# Reshaping a minibinder against NifU

A lone tyrosine stands among the leucines and polar side chains of a mostly helical patch. That patch is our site, and it belongs to the nitrogen fixation protein NifU from Carnobacteriaceae.

Here is the target, possibly one domain of the full protein: MGLSKLDQLYRQVILDHSQHPHHYGKLDESTRTIELNNPTCGDVIQLHFLIEDDRITDIRFSGHGCTISKASASMMTDLMVGKTLEEALQLEKQFSLLVQGEEVQDVEELGDAVLLSGVAKFPARIKCATLSWKALEKALAE

And here is our starting minibinder, 93 residues long: DEEEDEEEITEEEFKERYDEFKELFELIEEAFKEIKKEGGKNKKEAEALLRIVKILLKRFEQFLKRYPKNREIFEKMEKSFADLYKKIIKLAR

Folding the sequences together gives this model.
């Protein structure tokens, strides 16, 4: 089974995001909120947005779920702060391609979320990884 | 924002989180040595390691910014891994 040191790093950084999530919590005053659940694995995510002039100025997540869903939400919220709604929706599309094993141009635009590219090998985990991103897409579509 | 987000944690709690980052950076050093030892034809692995180093440096800086009273003690580690990042860039070319 010889796991490389690089494979170990990927797993440890994903775990670190899950154990020390960025933007975890709720907003006292938010422009939009949404809750979405994954009935397959029982993960639940809540997103709270502060949106000003078509730009996400703050975003928080809460809920409960597996390591992958929490790490993905932490990475997603880090990425989306400061993005316009159009940019955020474009990045969601790129992330969906990444976790399905498709080629993504300018993969560096996905920030920390590139670490989840290996999820494509495990179809059961793709839904966990995308939950927060789909919640974002639904919230921004009205 | 840093003043309202500043939390008072014990020196022990801060050290535990710092040690978690230290272990991650030690794994980066080991991965770098492994890639370098294999003769420099591992550009994809070097690029992947570069992304991880960038990610961890950003997370480490955010940690230190959130707990500024302890920043001076650990700035040496931040510089050390920025230097490692430069070495990895050279290998990825």
């Amino acid at each position: 089974m010889g796991l490389s040191k690089l494979d170990q790093l990927y797993r440890q950084v994903i775990l670190d995001h899950s154990q020390h999530p960025h933007h975890y919590g709720k907003l006292d005053e938010s422009t939009r909120t949404i809750e979405l659940n994954n009935p397959t694995c029982g993960d639940v995510i809540q997103l709270h947005f502060l949106i000003e002039d078509d730009r996400i100025t703050d975003i928080r997540f809460s809920g409960h779920g597996c390591t992958i869903s929490k790490a993905s939400a932490s990475m997603m919220t880090d990425l989306m702060v400061g993005k316009t709604l159009e940019e955020a929706l474009q990045l969601e599309k790129q992330f969906s391609l990444l976790v399905q094993g498709e080629e993504v141009q300018d993969v560096e635009e996905l920030g920390d979320a590139v670490l989840l590219s290996g999820v494509a090998k495990f179809p059961a985990r793709i839904k966990c990884a995308t939950l927060s991103w789909k919640a974002l897409e639904k919230a921004l579509a009205e | 924002d840093e003043e309202e987000d500043e939390e008072e944690i014990t020196e022990e709690e801060f050290k535990e989180r710092y040690d978690e980052f230290k272990e991650l950076f030690e794994l980066i050093e080991e991965a770098f040595k492994e890639i370098k030892k294999e003769g420099g034809k591992n550009k994809k692995e070097a690029e992947a390691l570069l992304r991880i180093v960038k990610i961890l440096l950003k997370r480490f800086e955010q940690f230190l910014k959130r707990y500024p009273k302890n920043r001076e003690i650990f700035e040496k580690m931040e510089k050390s891994f920025a230097d490692l990042y430069k070495k990895i860039i050279k290998l990825a070319r």

Every structure and outcome we discuss is computed, and none has been confirmed by experiment. The binder meets the target with helices 1 and 2. All edits are to the binder, and each variant is compared with its parent, the best design so far.

## 1. R17->M

R17->M is predicted to make the binder far less sticky toward the target. The arginine forms a salt bridge with target D16 and a hydrogen bond with target H20. Methionine can replace neither, which may be why the complex no longer models reliably.

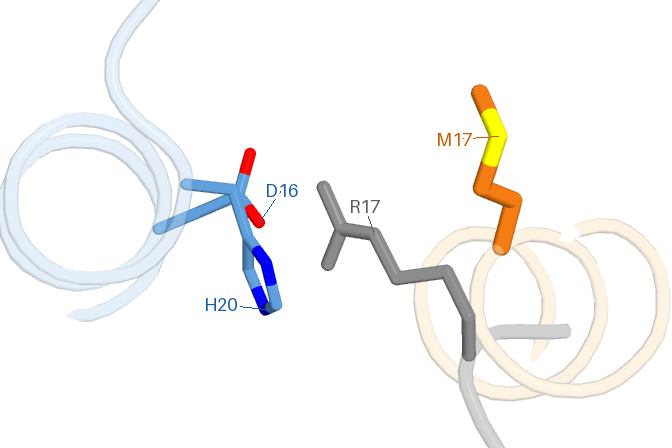
R17->M beside target D16 and H20, with the old side chain gray, the new one orange and target residues blue. Each close-up shows one of several predicted models, with close polar atoms joined by dashes; some don't hold up in repeat predictions, and the text doesn't count them.

## 2. A82->E

With A82->E, predicted binding stays about level. Neither side chain keeps contact with the target from this spot on helix 3, and we keep the parent.

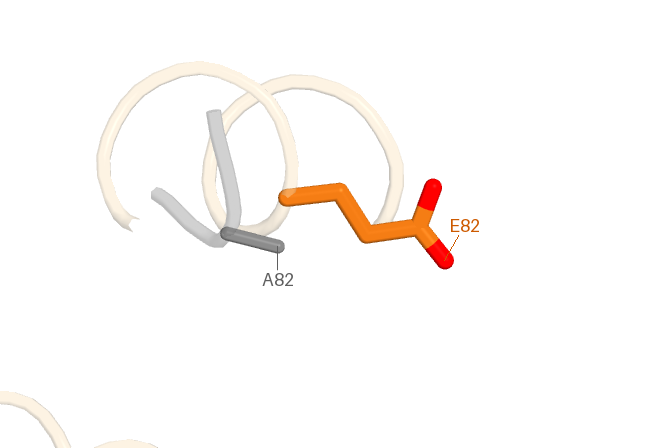
A82->E, with no target residue close enough to draw.

## 3. A48->G, I52->M, Q62->H

Our model suggests that A48->G, I52->M and Q62->H greatly hinder recognition. On the parent's helix 2, A48 rests against target Y10, I52 nestles among target L9, Y10 and L115, and Q62 hydrogen-bonds to target H22. The variant has no dependable placement, so we cannot single out a cause.

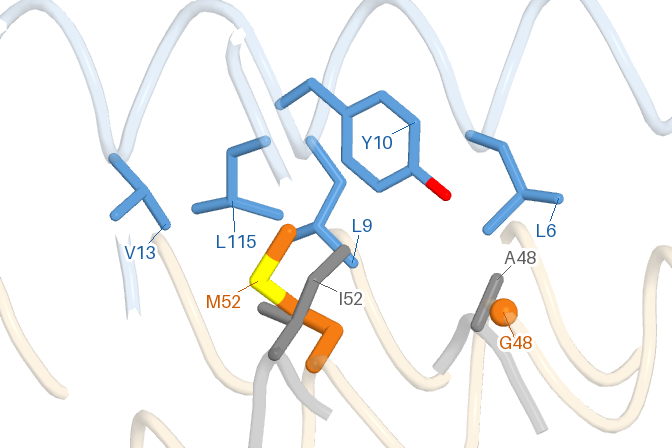
I52->M and A48->G near target L9, Y10 and L115.

## 4. R17->N, R59->H, Q62->K

The predicted grip of the R17->N, R59->H, Q62->K variant is far looser. Both arginines pair with target D16 in the parent, and their replacements are shorter and largely neutral. Losing those charges plausibly explains why no clear complex emerges.

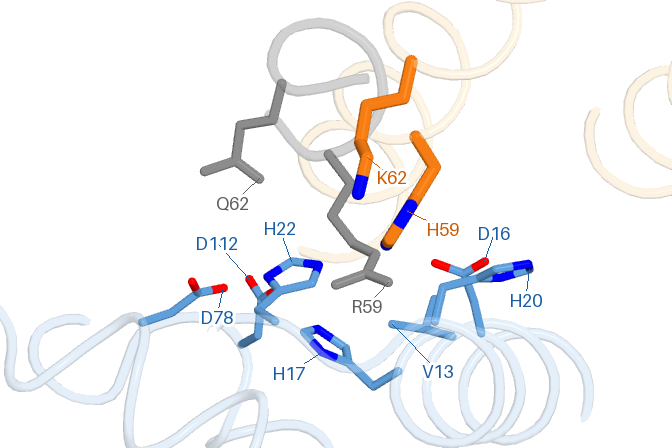
R59->H and Q62->K near target D16, H17 and H22.

## 5. L24->A

L24->A badly underperforms the parent in predicted binding. This helix 1 leucine lies against target Q12. Trimming it leaves the docking uncertain, perhaps because nothing here makes up for the lost packing.

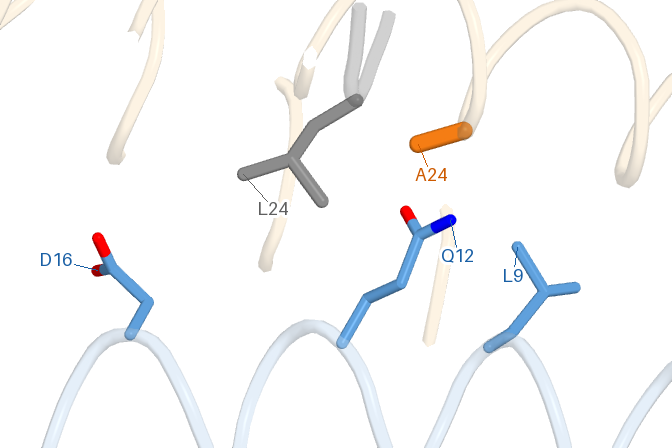
L24->A near target L9, Q12 and D16.

## 6. E45->P, L49->H, I52->M

E45->P, L49->H and I52->M render the modelled binder much less sticky. The parent's E45 and L49 both touch target L6, while the variant finds no convincing position. Histidine may be too polar for that leucine, and proline may disturb helix 2.

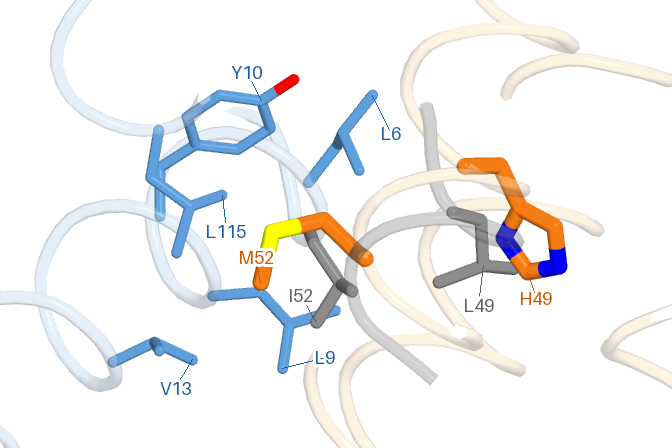
I52->M and L49->H, laid onto the parent's pose, near target L6, L9 and Y10.

## 7. E20->Y, L24->A, K58->R

With E20->Y, L24->A and K58->R, predicted binding moves sharply upward. Tyrosine replaces a negative charge beside target D16 with a ring that lies against target Q12 and D16, and it adds a backbone hydrogen bond with that glutamine. Binder R58 gains a salt bridge to target D112.

Notice that L24->A, so costly alone, comes along. The tyrosine may take over its packing against target Q12, though we cannot divide the credit. All three edits carry forward.

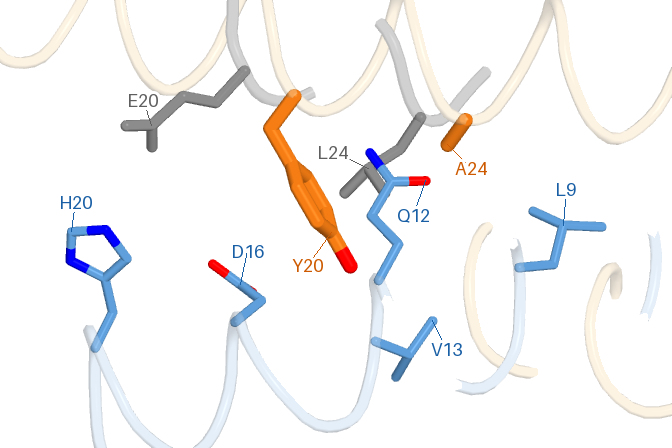
E20->Y and L24->A near target Q12, D16 and H20.

## 8. Y20->S, R51->V, I52->W

Our model suggests that Y20->S, R51->V and I52->W severely hinder recognition, leaving no trustworthy complex. Serine gives up the ring, valine cannot keep binder R51's salt bridge to target E108, and tryptophan may overfill the space between target L9, Y10 and L115.

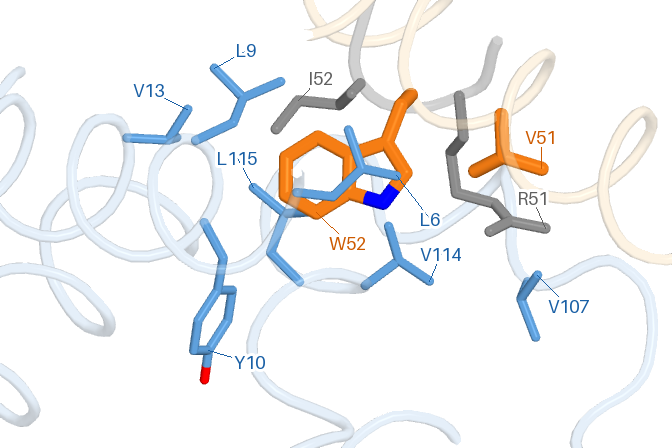
I52->W and R51->V near target Y10, V114 and L115.

## 9. E30->D, I55->R, L56->Y

The E30->D, I55->R, L56->Y variant has a far looser computed grip. Arginine gains a salt bridge to target D112, and tyrosine a hydrogen bond to target Q12. But position 55 lets go of target L115, and the shorter aspartate loses the salt bridge to target K5. The new polar contacts apparently cannot repay those losses.

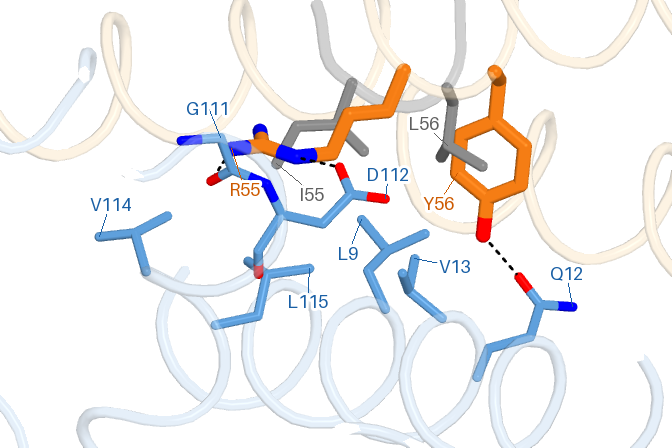
I55->R and L56->Y near target Q12, D112 and L115.

## 10. L27->E, E30->D, R51->K

L27->E, E30->D and R51->K fall far behind the parent in the prediction, with no reliable binding arrangement. Glutamate puts a charge where leucine meets target Q8 and L9, and the other edits may weaken salt bridges to target K5 and E108.

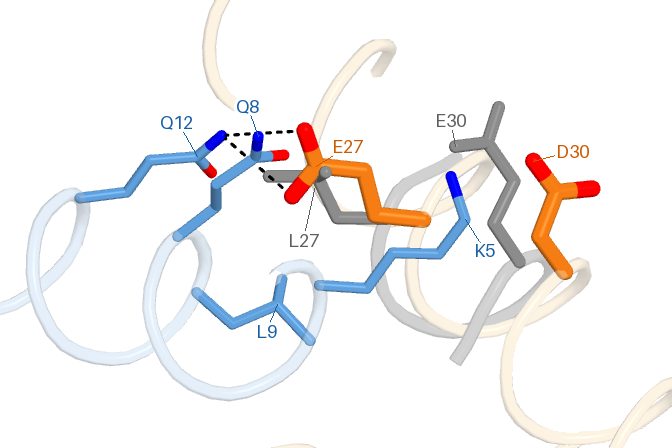
L27->E and E30->D near target K5, Q8 and L9.

## 11. E78->K

E78->K is expected to make the binder less sticky. Packing against target K5 and H22 thins elsewhere, but this helix 3 position has no lasting target contact before or after, so the cause is unclear.

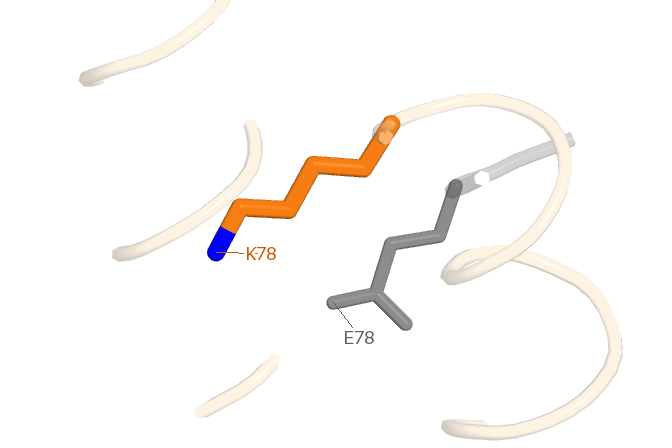
E78->K, with no target residue near enough to show.

## 12. I73->Y

With I73->Y, computed binding rises, and we have a new parent. This helix 3 position also stays off the target. Binder R51 picks up target V107 and binder R59 stops packing against target H22, but that exchange does not clearly explain the gain.

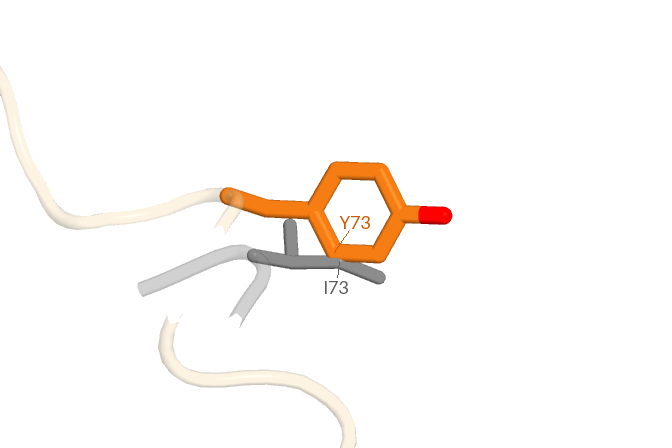
I73->Y, with no target residue within drawing range.

## 13. A24->R, L49->Y, R59->H

Our model suggests that A24->R, L49->Y and R59->H hinder recognition. The new arginine reaches target Q12 while binder Y20 loses it, so the two may compete. Binder Y49 adds contact with target L9. Position 59, by now salt-bridged to target D78 and D112, trades those bridges for packing against target H17 and a hydrogen bond to target D112.

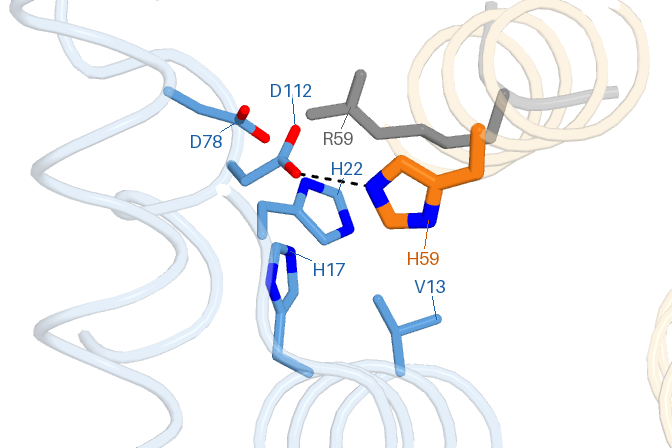
R59->H near target H17, D78 and D112.

## 14. I28->A, I52->V, R59->Q

The predicted grip of the I28->A, I52->V, R59->Q variant is tighter. Each side chain shrinks. Valine still meets target L9, Y10 and L115, while alanine and glutamine only graze the target. Binder A48 gains a backbone hydrogen bond with target Y10, so less bulk may let helix 2 seat better. All three edits carry forward.

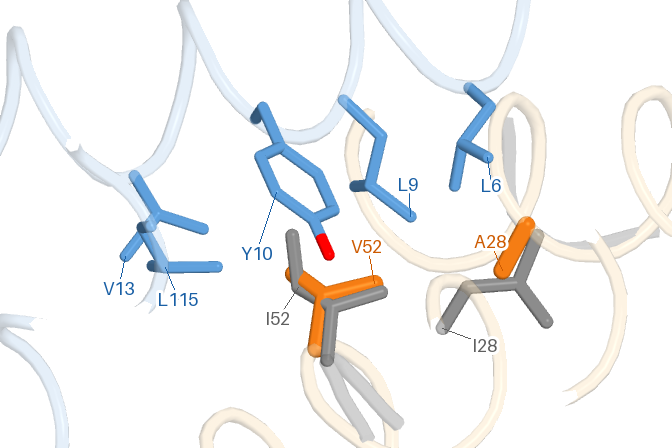
I52->V and I28->A near target L9, Y10 and L115.

## 15. R17->E, L27->I, R51->E

R17->E, L27->I and R51->E are predicted to underperform the parent by a wide margin. Isoleucine touches more of the target, but the glutamates land beside target D16 and E108, and position 17 loses its salt bridge. Charge repulsion is the likely problem.

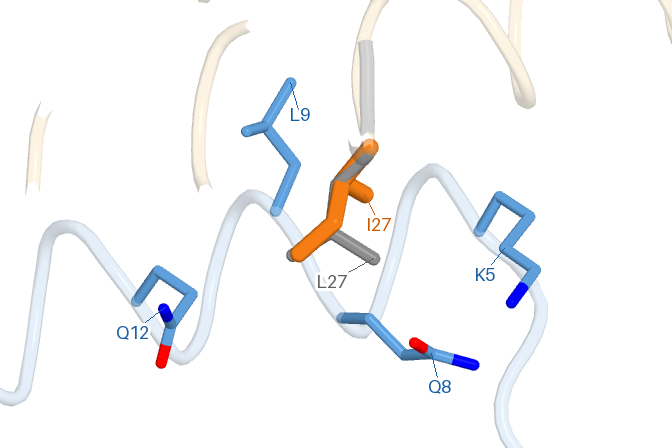
L27->I near target K5, Q8, L9 and Q12.

## 16. A48->G

A48->G leaves the modelled binder about as sticky as before. The backbone hydrogen bond with target Y10 survives, suggesting that the methyl group matters little here. We keep the parent.

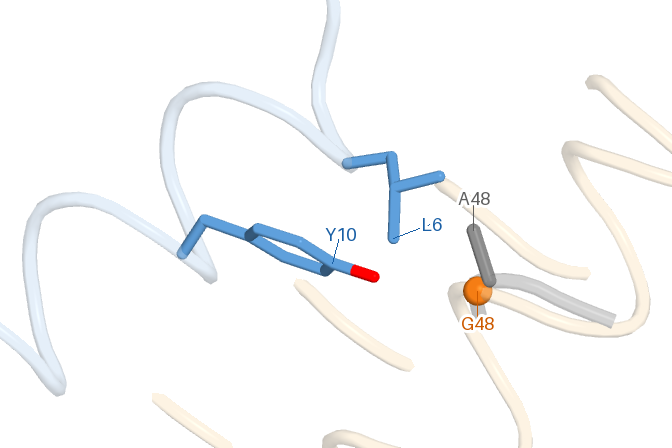
A48->G near target L6 and Y10.

## 17. Y20->L, L27->S, A31->G

With Y20->L, L27->S and A31->G, expected binding drops steeply. Leucine loses the ring's contact with target D16, serine hydrogen-bonds to target Q8 but abandons target L9, and glycine slips off target L6. Helix 1 seems to surrender too much packing.

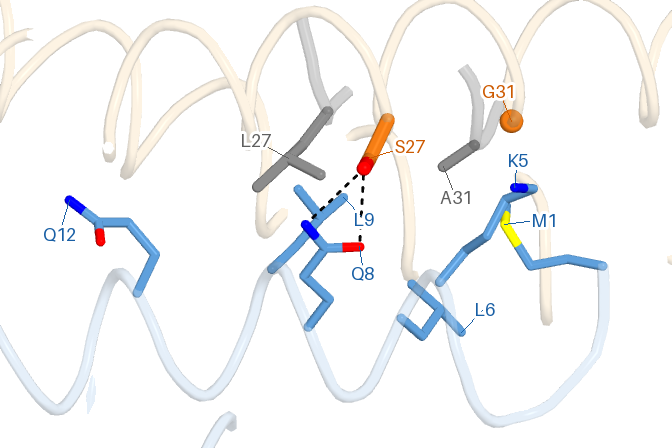
L27->S and A31->G near target K5, L6, Q8 and L9.

## 18. R51->F, V52->I, L56->W

Our model suggests that R51->F, V52->I and L56->W strongly hinder recognition. All three positions keep their partners, and tryptophan adds target Q12. Yet hydrogen bonds to target Y10 and H20 disappear elsewhere, as though the added bulk shifts the binder.

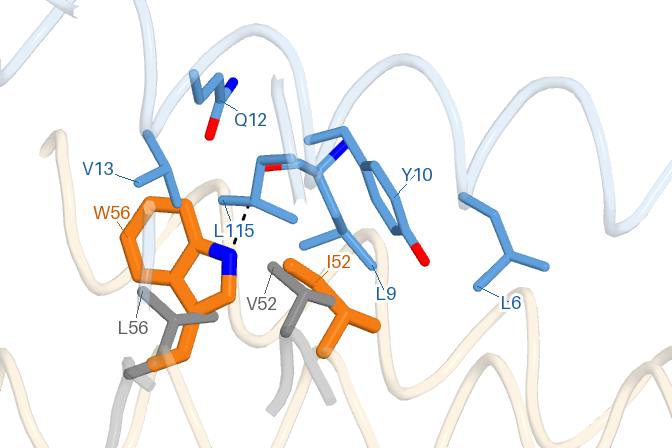
V52->I and L56->W near target L9, Y10 and V13.

## 19. E16->D, A24->R, L27->F

The E16->D, A24->R, L27->F variant has a looser predicted grip. The shorter acid loses its hydrogen bond to target H20. Arginine now leans on target L9 and Q12, while binder positions 27 and 56 both lose that leucine, probably a poor trade.

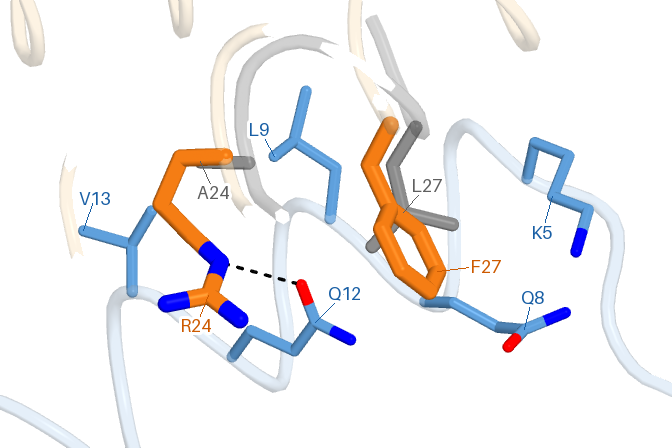
L27->F and A24->R near target Q8, L9 and Q12.

## What this target wants

Our best design is variant 14, predicted to bind far better than the start. It carries E20->Y, L24->A, I28->A, I52->V, K58->R, R59->Q and I73->Y.

Here is its sequence: DEEEDEEEITEEEFKERYDYFKEAFELAEEAFKEIKKEGGKNKKEAEALLRVVKILLRQFEQFLKRYPKNREYFEKMEKSFADLYKKIIKLAR

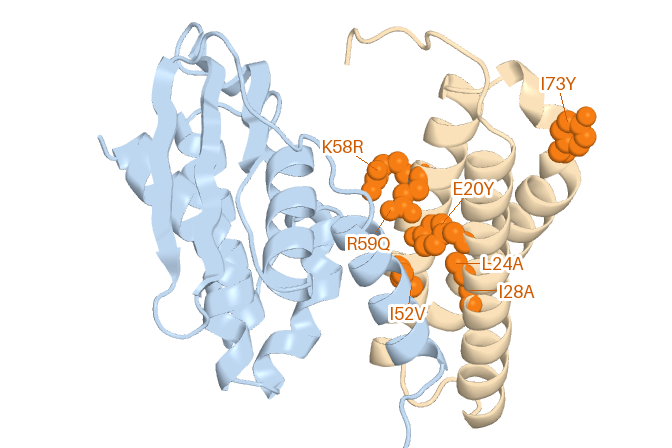
The final complex, with the target pale blue, the binder pale orange and side chains that differ from the start as orange spheres.

At the center, the predictions favor modestly sized hydrophobic side chains: binder L27, A31, L49, V52, I55 and L56 cover target L6, L9, Y10, V13 and L115. They also favor a tyrosine at binder position 20, lying over target Q12 and D16, and, for unclear reasons, another at 73, away from the interface.

Around the rim, they favor complementary charges: binder R17 for target D16, binder R58 for target D112, and binder E30 for target K5.

They disfavor acids at binder positions 17 and 51, large aromatics at 52 and 56, polar residues at 27, and arginine at 24. Trimming position 24 with nothing to compensate also fares poorly. Most of these lessons come from combined edits, so we hold them as inferences: the predictions favor a snug, uncrowded nonpolar center with matched charges around it.